Researcher: The target is the transcription regulator PadR C-terminal domain-containing protein from Actinomycetes.

Target sequence: MKPDDLRRHLDEEARFFAEAAARYEEYPKAKDRGEFGDSPQTRSMRIAIEAGVRLYRTLAEWAEWAKTVPPNSSATTDS

Starting antibody Fv: VH: QVQLQQSDAELVKPGASVKISCKASGYNFEVYQTHWAKQKPEQGLEWIGYIFPLLDITKYNEKFKGKATLTADKSSSTAYMQLNSLTSEDSAVYFCKRDDQGHWGQGTTLTVSS VL: DIQMTQSPASLSVSVGETVTITCRASENIDKYLAWYQQKQGKSPQLLVYATNKLADGVPSRFSGSGSGTQYSLKINSLQSEDFGSYYCQHFYSDSYTFGGGTRLEIK

Folding the sequences together gives this model.
Amino acid sequence: MKPDDLRRHLDEEARFFAEAAARYEEYPKAKDRGEFGDSPQTRSMRIAIEAGVRLYRTLAEWAEWAKTVPPNSSATTDS
Amino acid sequence: QVQLQQSDAELVKPGASVKISCKASGYNFEVYQTHWAKQKPEQGLEWIGYIFPLLDITKYNEKFKGKATLTADKSSSTAYMQLNSLTSEDSAVYFCKRDDQGHWGQGTTLTVSS
Amino acid sequence: DIQMTQSPASLSVSVGETVTITCRASENIDKYLAWYQQKQGKSPQLLVYATNKLADGVPSRFSGSGSGTQYSLKINSLQSEDFGSYYCQHFYSDSYTFGGGTRLEIK
Repeated sequence: MKPDDLRRHLDEEARFFAEAAARYEEYPKAKDRGEFGDSPQTRSMRIAIEAGVRLYRTLAEWAEWAKTVPPNSSATTDS
Repeated sequence: QVQLQQSDAELVKPGASVKISCKASGYNFEVYQTHWAKQKPEQGLEWIGYIFPLLDITKYNEKFKGKATLTADKSSSTAYMQLNSLTSEDSAVYFCKRDDQGHWGQGTTLTVSS
Repeated sequence: DIQMTQSPASLSVSVGETVTITCRASENIDKYLAWYQQKQGKSPQLLVYATNKLADGVPSRFSGSGSGTQYSLKINSLQSEDFGSYYCQHFYSDSYTFGGGTRLEIK
């Protein structure tokens, strides 16, 4: 995989994971505001979706970190 | 303001299928469950099931498995219920509602007549 | 599935009276219960959720109570606009069973 292809792929993944986290976060926010019923099922779902939100945020952060890793062991300056 | 607008009344023949729609407005449709209920004339309410668009989860009352199919279109904020192999026992008013305790649609009357 | 037994099935009362409608669950539902009002030809409307919390815009003459398997809706000083049908529903499990309903008729 060429370095530019990897960076583009990581940019796409970082965006995808961040967007997924934001979309899933809407459920915990609505639940915490009392915008729908309160039941054992919705409480359990609140917990499960929170795990998903945190997972996607971690993956987005990982993808952002991976873009900062040097593409090769080359000693040349790219500046 | 929260609103659920259901499709018009249907008159259909036995053995046919029908698809009832429930268009949501005034809220983020995908983060709420949309529930469906059946009410026959002079009878109580029966819970059919729900769809949760965010995770594409459906749950059904066992009585309605195979009878009802719940789907949703997130881009149009619309939930659908398809009822198959219709009989006179399916003649009822069908309601959608937001989440397990939320706002109700106006109802869709289904009449199955031979 | 959790059975919901609602009583009475029907009731004829005068304006100004106090009415109590009950729902009994076949097992503990831990206050996960709502009450709905349905007027003739209309969709149900939420009155009470979580046993005793009034929905927005519901008059204070309505109140809910209960715990475990026994729940009640009380209407103080009944008004003419309160006639119709009343239903309970539990939310303790994925069965979401309704009570059989109570038809409230004004004399």

Modeller: All structures and binding effects discussed here are inferred by computation, not observed in experiments.

Researcher: With each chain numbered sequentially, H: and L: marking the heavy and light chains, and target residues unprefixed, what does L:Y92I+L:Y96L do in CDR-L3?

Modeller: The pair is predicted to be damaging. L:Y92 rests against P40 and hydrogen-bonds to Q41 through its backbone, while L:Y96 only grazes Q41. The variant has no reliable placement on the target, so lost aromatic packing is only a possible cause.

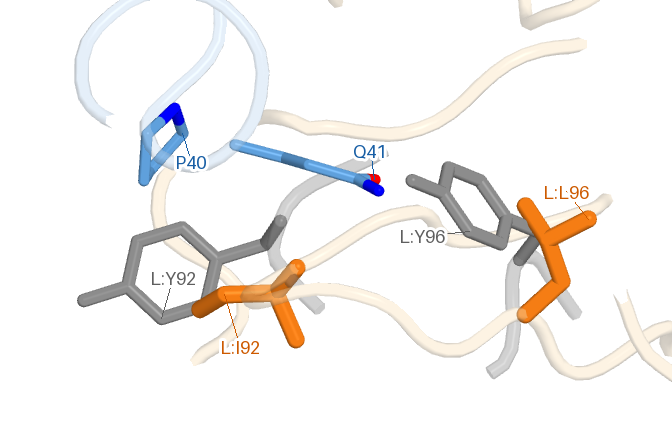
L:Y92I+L:Y96L near P40 and Q41, with old side chains gray, new ones orange and target residues blue. Only one of the repeated predictions is pictured each time, with dashes for its possible hydrogen bonds; the text follows the consensus of the predictions, so the two can differ.

Researcher: What about H:R98T in CDR-H3?

Modeller: Predicted affinity is lower. The arginine hydrogen-bonds to the backbone of E35, in a target loop. Threonine is probably too short to do so, although the variant's binding geometry is uncertain.

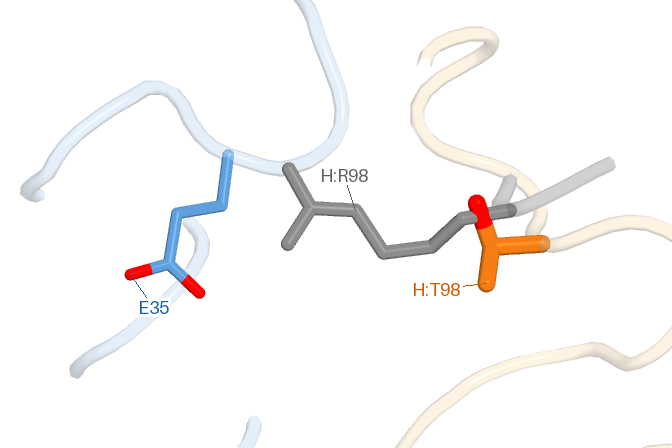
H:R98T beside target residue E35.

Researcher: How does H:Y32T+H:F52Y fare, across CDR-H1 and CDR-H2?

Modeller: It is predicted to be damaging. H:Y32 lies against E35 and F36 and hydrogen-bonds to E35, while H:F52 meets Y27, M45 and I49. One replacement removes a ring and the other brings a hydroxyl to a hydrophobic patch. Either could hurt, and no dependable structure emerges to separate them.

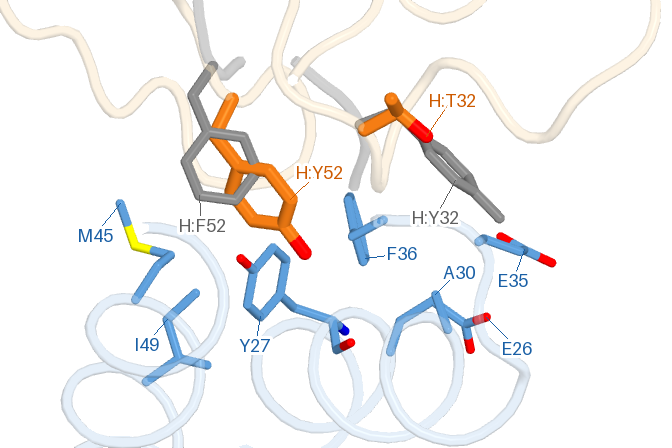
H:Y32T+H:F52Y with target residues including Y27, E35, F36, M45 and I49.

Researcher: And H:I57K+L:S93G, in CDR-H2 and CDR-L3?

Modeller: This trial gives lower predicted affinity. H:I57 only brushes M45, as L:S93 does Q41, and the variant cannot be placed with confidence. Such faint contacts do not explain the loss.

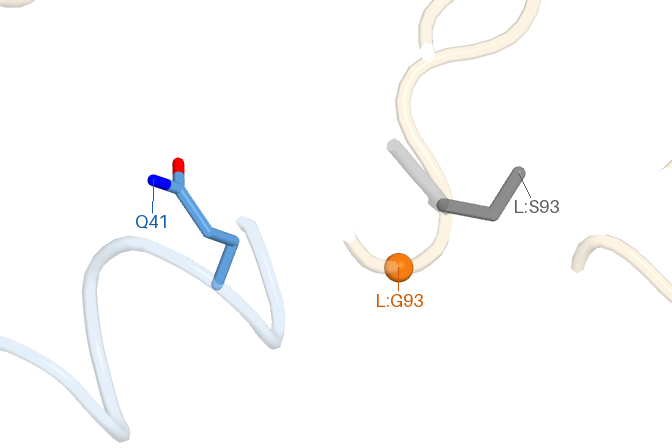
L:S93G beside target residue Q41.

Researcher: What happens with H:L55H in CDR-H2?

Modeller: Histidine is predicted to be damaging. The leucine nestles against Y24 and I49 on the target's helices. A polar ring may suit that greasy surface poorly, though where it would sit is unresolved.

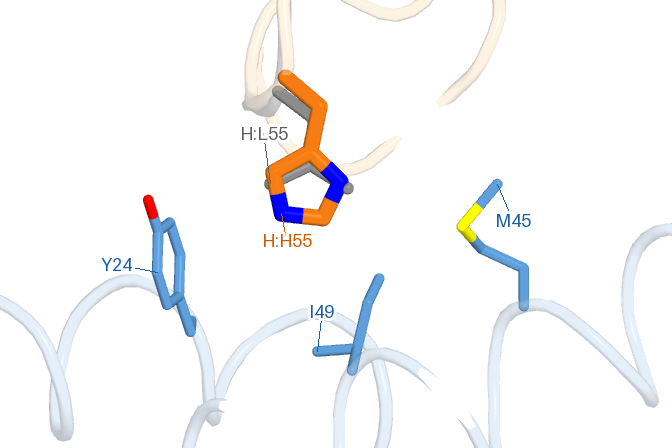
H:L55H laid onto the earlier design's pose, near Y24, M45 and I49.

Researcher: And next door, H:L54E?

Modeller: Predicted affinity is lower. H:L54 leans on R23 and Y24. Glutamate could in principle pair with R23, but no trustworthy pose supports that, and the cost of burying a charge beside Y24 may dominate.

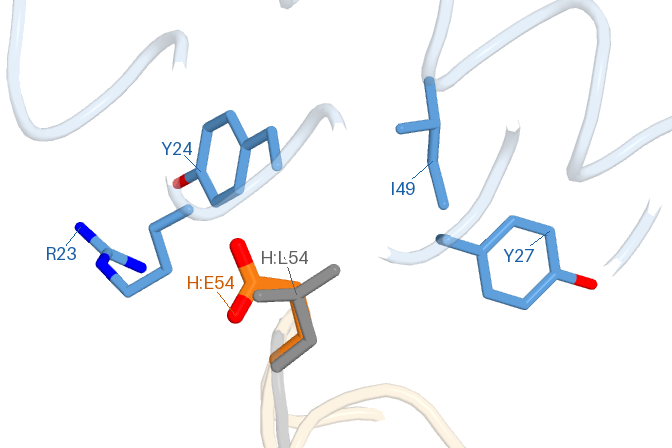
H:L54E laid onto the earlier design's pose, near R23, Y24, Y27 and I49.

Researcher: What does L:S93N+L:Y96L do in CDR-L3?

Modeller: It is predicted to be tolerated, with no gain, and is not kept. Asparagine grazes Q41 as serine does, while leucine gives up the tyrosine's faint touch there. This makes L:Y92I the likelier culprit in the first trial, which shares L:Y96L.

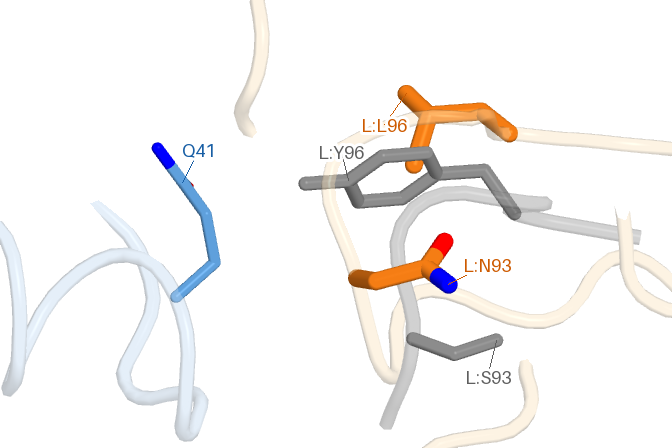
L:S93N+L:Y96L around target residue Q41.

Researcher: How about H:E30V in CDR-H1?

Modeller: Predicted affinity is about the same, so the starting Fv remains the best design so far. Glutamate lies against R23, whereas valine finds no lasting contact, suggesting that this interaction contributes little here.

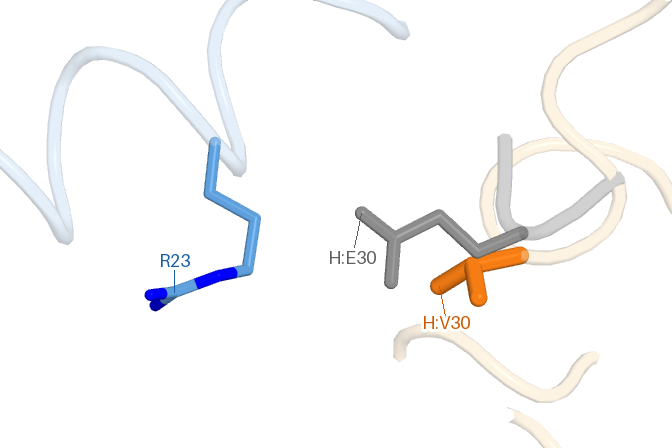
H:E30V beside target residue R23.

Researcher: And H:V31I, in the same loop?

Modeller: Predicted affinity is much higher, making this the best design so far. Valine contacts E26, while isoleucine, one carbon larger, also reaches Y27 and F36. It plausibly fills a space between the target's helix and loop, burying nonpolar surface against both rings.

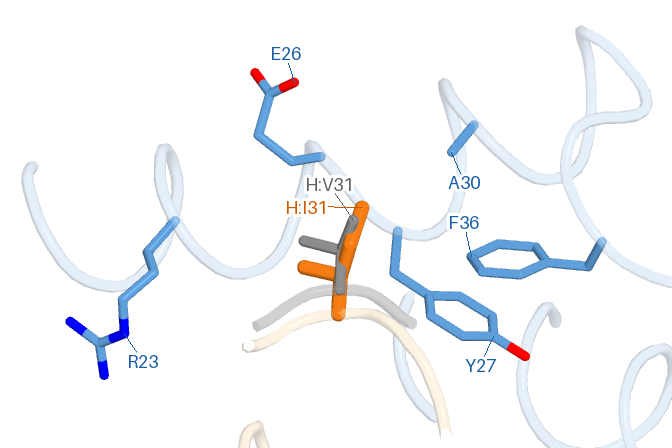
H:V31I among R23, E26, Y27, A30 and F36.

Researcher: With H:I31 carried forward, what does H:Y32F+L:F91S do in CDR-H1 and CDR-L3?

Modeller: The pair is predicted to be tolerated, but brings no improvement and is set aside. H:F32 loses the hydrogen bond to E35 yet stays against E35 and F36, so the ring seems to matter more than the hydroxyl. L:S91 skims S39, P40 and Q41 like the phenylalanine, and D38 as well.

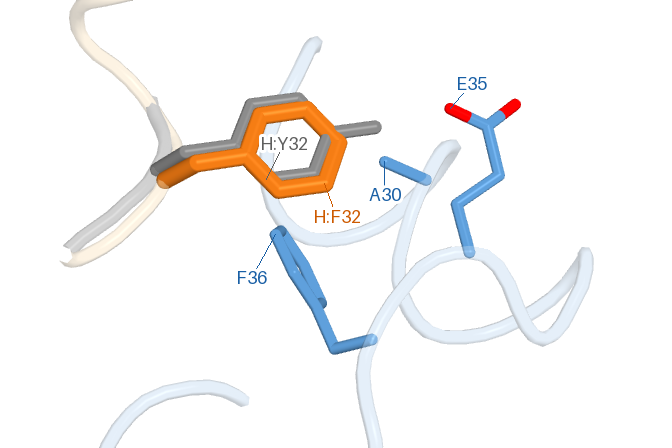
H:Y32F near A30, E35 and F36.

Researcher: What about H:E30R?

Modeller: It is predicted to be damaging. In the best design so far, H:E30 forms a salt bridge with R23. Arginine instead pairs with E13 and lies against F16 in a shifted pose, where H:I31 loses Y27 and H:Y32 loses its hydrogen bond to E35. Since valine is tolerated in the starting Fv, a positive charge near R23 is a likelier problem than the missing glutamate.

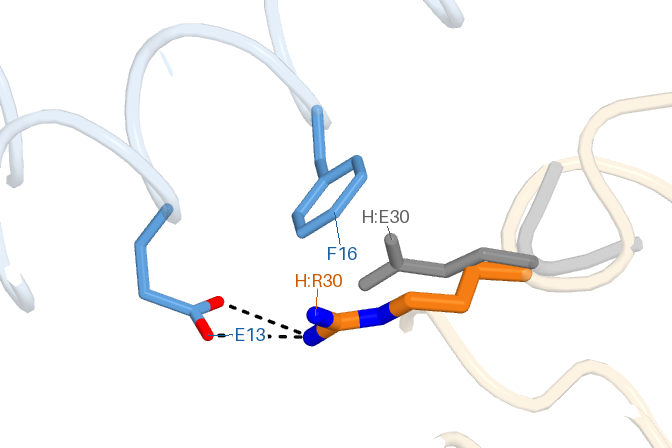
H:E30R near E13 and F16, with the old binder laid onto the new pose.

Researcher: How does L:Y92G+L:D94F fare in CDR-L3?

Modeller: Predicted affinity drops. Glycine retains only a faint touch on P40 and Q41, without the tyrosine's packing or backbone hydrogen bond. L:F94 loses the aspartate's slight contact with Q41, and H:E30 no longer rests on R23. Glycine may loosen the loop, but neither replacement is tested alone.

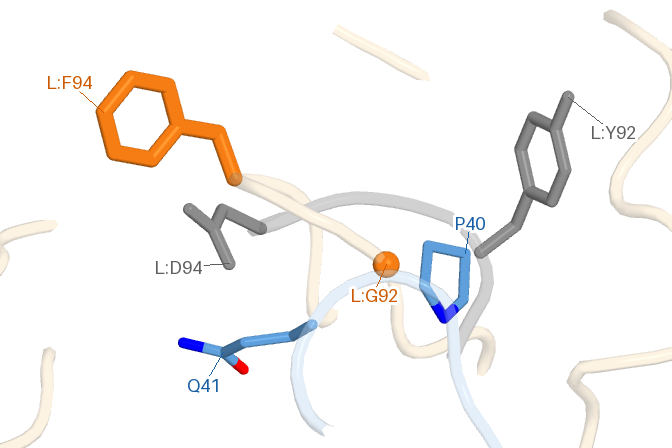
L:Y92G+L:D94F near P40 and Q41.

Researcher: And H:Q101K+L:F91Y, in CDR-H3 and CDR-L3?

Modeller: Together they are predicted to be advantageous, and both enter the best design so far. L:Y91 settles against S39, which phenylalanine only skims. H:K101 gives up the glutamine's contact with G37 and has no steady partner. The firmer light-chain contact may explain the gain, though this trial cannot assign the credit.

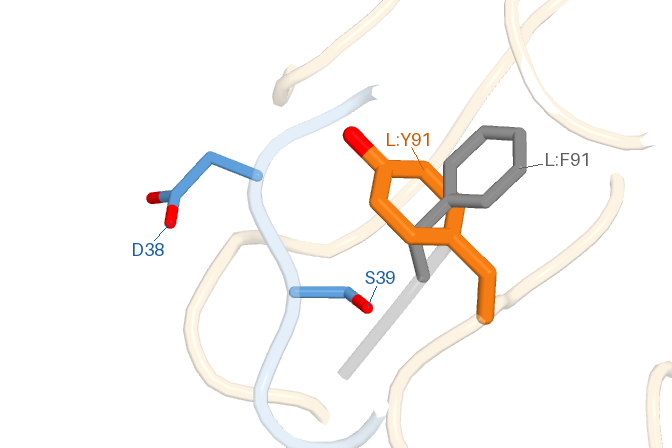
L:F91Y beside D38 and S39.

Researcher: From there, what does H:I31V+H:D100S do in CDR-H1 and CDR-H3?

Modeller: Predicted affinity is much lower. The pose shifts, and valine merely brushes R23 and Y27, where isoleucine fits against E26, Y27 and F36. H:S100 also has a weaker contact with F36 than the aspartate does. Both replacements may therefore loosen the hold on that ring.

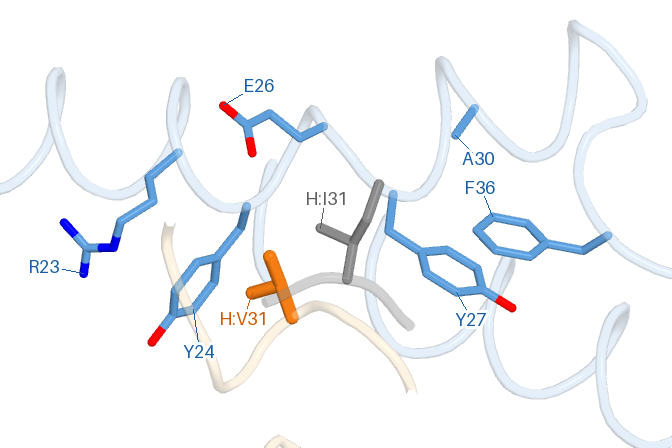
H:I31V with target residues including R23, E26, Y27 and F36.

Researcher: What about H:L54V in CDR-H2?

Modeller: It is predicted to be severely damaging. Valine keeps the leucine's contact with Y24 and adds I49, while H:Y50 gains M45 and H:L55 gains M45 and A48. However, H:I31 loses F36 and H:L55 loses Y24. The contacts do not clearly explain so large a loss, but with glutamate also disfavored, the site may need both leucine's shape and its nonpolar character.

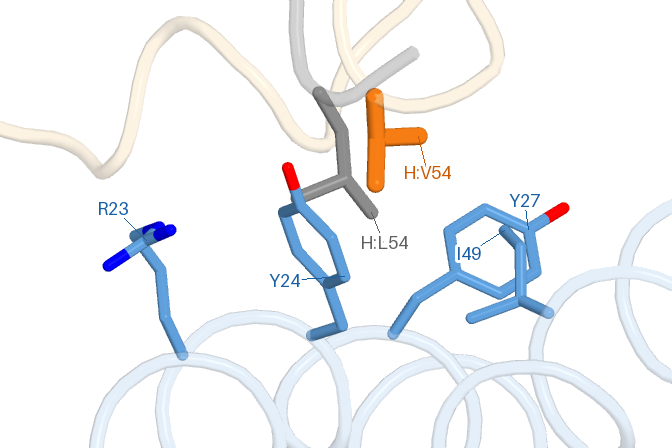
H:L54V among R23, Y24, Y27 and I49.

Researcher: What happens with H:I31V+L:Y91F, which restores two starting residues?

Modeller: Predicted affinity falls sharply. Valine keeps E26 and Y27 but misses F36, and L:F91 trades the tyrosine's firm contact with S39 for glancing ones along S39, P40 and Q41. H:D99 now meets F36 and H:K101 hydrogen-bonds to the G34 backbone, apparently without compensating. This fits the earlier benefit of H:I31, though both replacements may contribute.

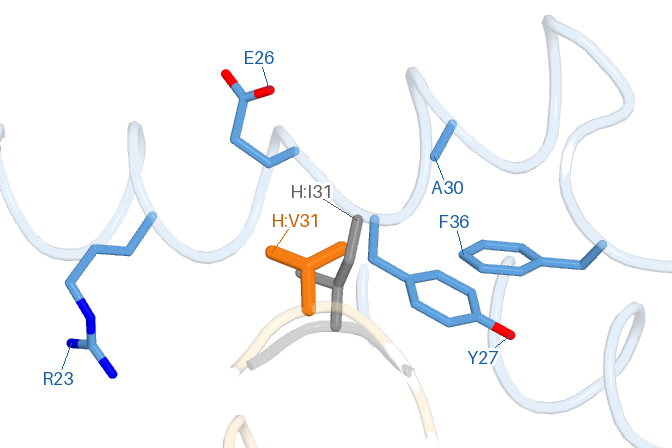
H:I31V among R23, E26, Y27, A30 and F36.

Researcher: And H:Y32F+L:Y91S?

Modeller: Predicted affinity is higher, and both are kept. H:F32 gives up the hydrogen bond to E35 but lies against E35 and F36. L:S91 keeps the S39 contact and adds a hydrogen bond to the D38 backbone. Elsewhere, H:D99 bonds backbone to backbone with G37, H:K101 bonds to the F36 backbone and H:L55 gains M45, while H:I31 loses F36 and L:Y92 loses P40. The smaller side chains may let the target loop settle into better hydrogen bonding.

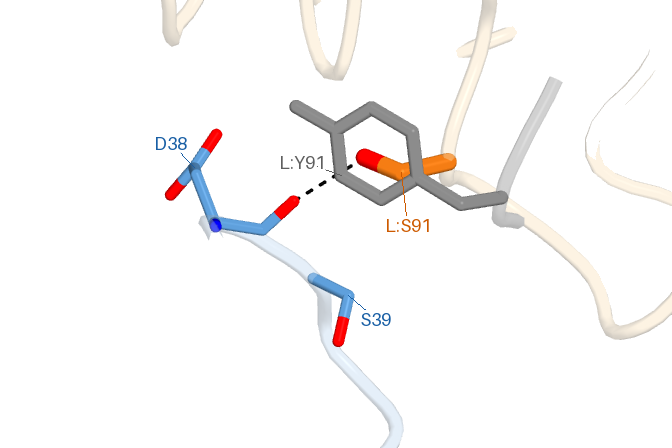
L:Y91S beside D38 and S39.

Researcher: Which design is best overall?

Modeller: It carries H:V31I+H:Y32F+H:Q101K+L:F91S, with a confidently modelled interface and much higher predicted affinity than the start.

Final Fv: VH: QVQLQQSDAELVKPGASVKISCKASGYNFEIFQTHWAKQKPEQGLEWIGYIFPLLDITKYNEKFKGKATLTADKSSSTAYMQLNSLTSEDSAVYFCKRDDKGHWGQGTTLTVSS VL: DIQMTQSPASLSVSVGETVTITCRASENIDKYLAWYQQKQGKSPQLLVYATNKLADGVPSRFSGSGSGTQYSLKINSLQSEDFGSYYCQHSYSDSYTFGGGTRLEIK

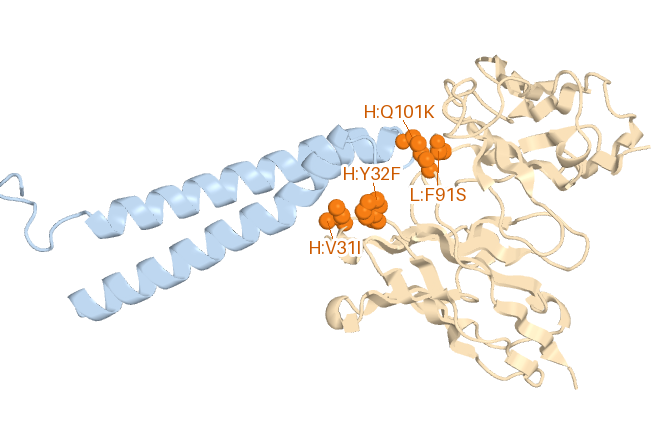
The final complex, with the target pale blue, the binder pale orange and side chains that differ from the start as orange spheres.

Researcher: What does this target want from a binder?

Modeller: On the helices, the predictions favor closely fitting nonpolar side chains: isoleucine at H:31 against E26 and Y27, and phenylalanine at H:52 with leucines at H:54 and H:55 over Y24, Y27, M45 and I49. H:V31I is the clearest single gain.

Along the loop from G34 to S39, they favor an aromatic ring at H:32 and hydrogen bonds to the target's backbone from H:D99, H:K101 and L:S91. Context appears to matter: H:F32 with L:S91 brings no predicted gain alongside H:Q101, yet gives the best design alongside H:K101. L:Y32, never varied, covers D38 to P40 and hydrogen-bonds to R43, while CDR-L3 supplies hydrogen bonds to Q41.

The predictions argue against arginine at H:30, glutamate or valine at H:54, histidine at H:55 and threonine at H:98. They also disfavor removing the rings at H:32 and L:92, although that evidence comes only from paired replacements.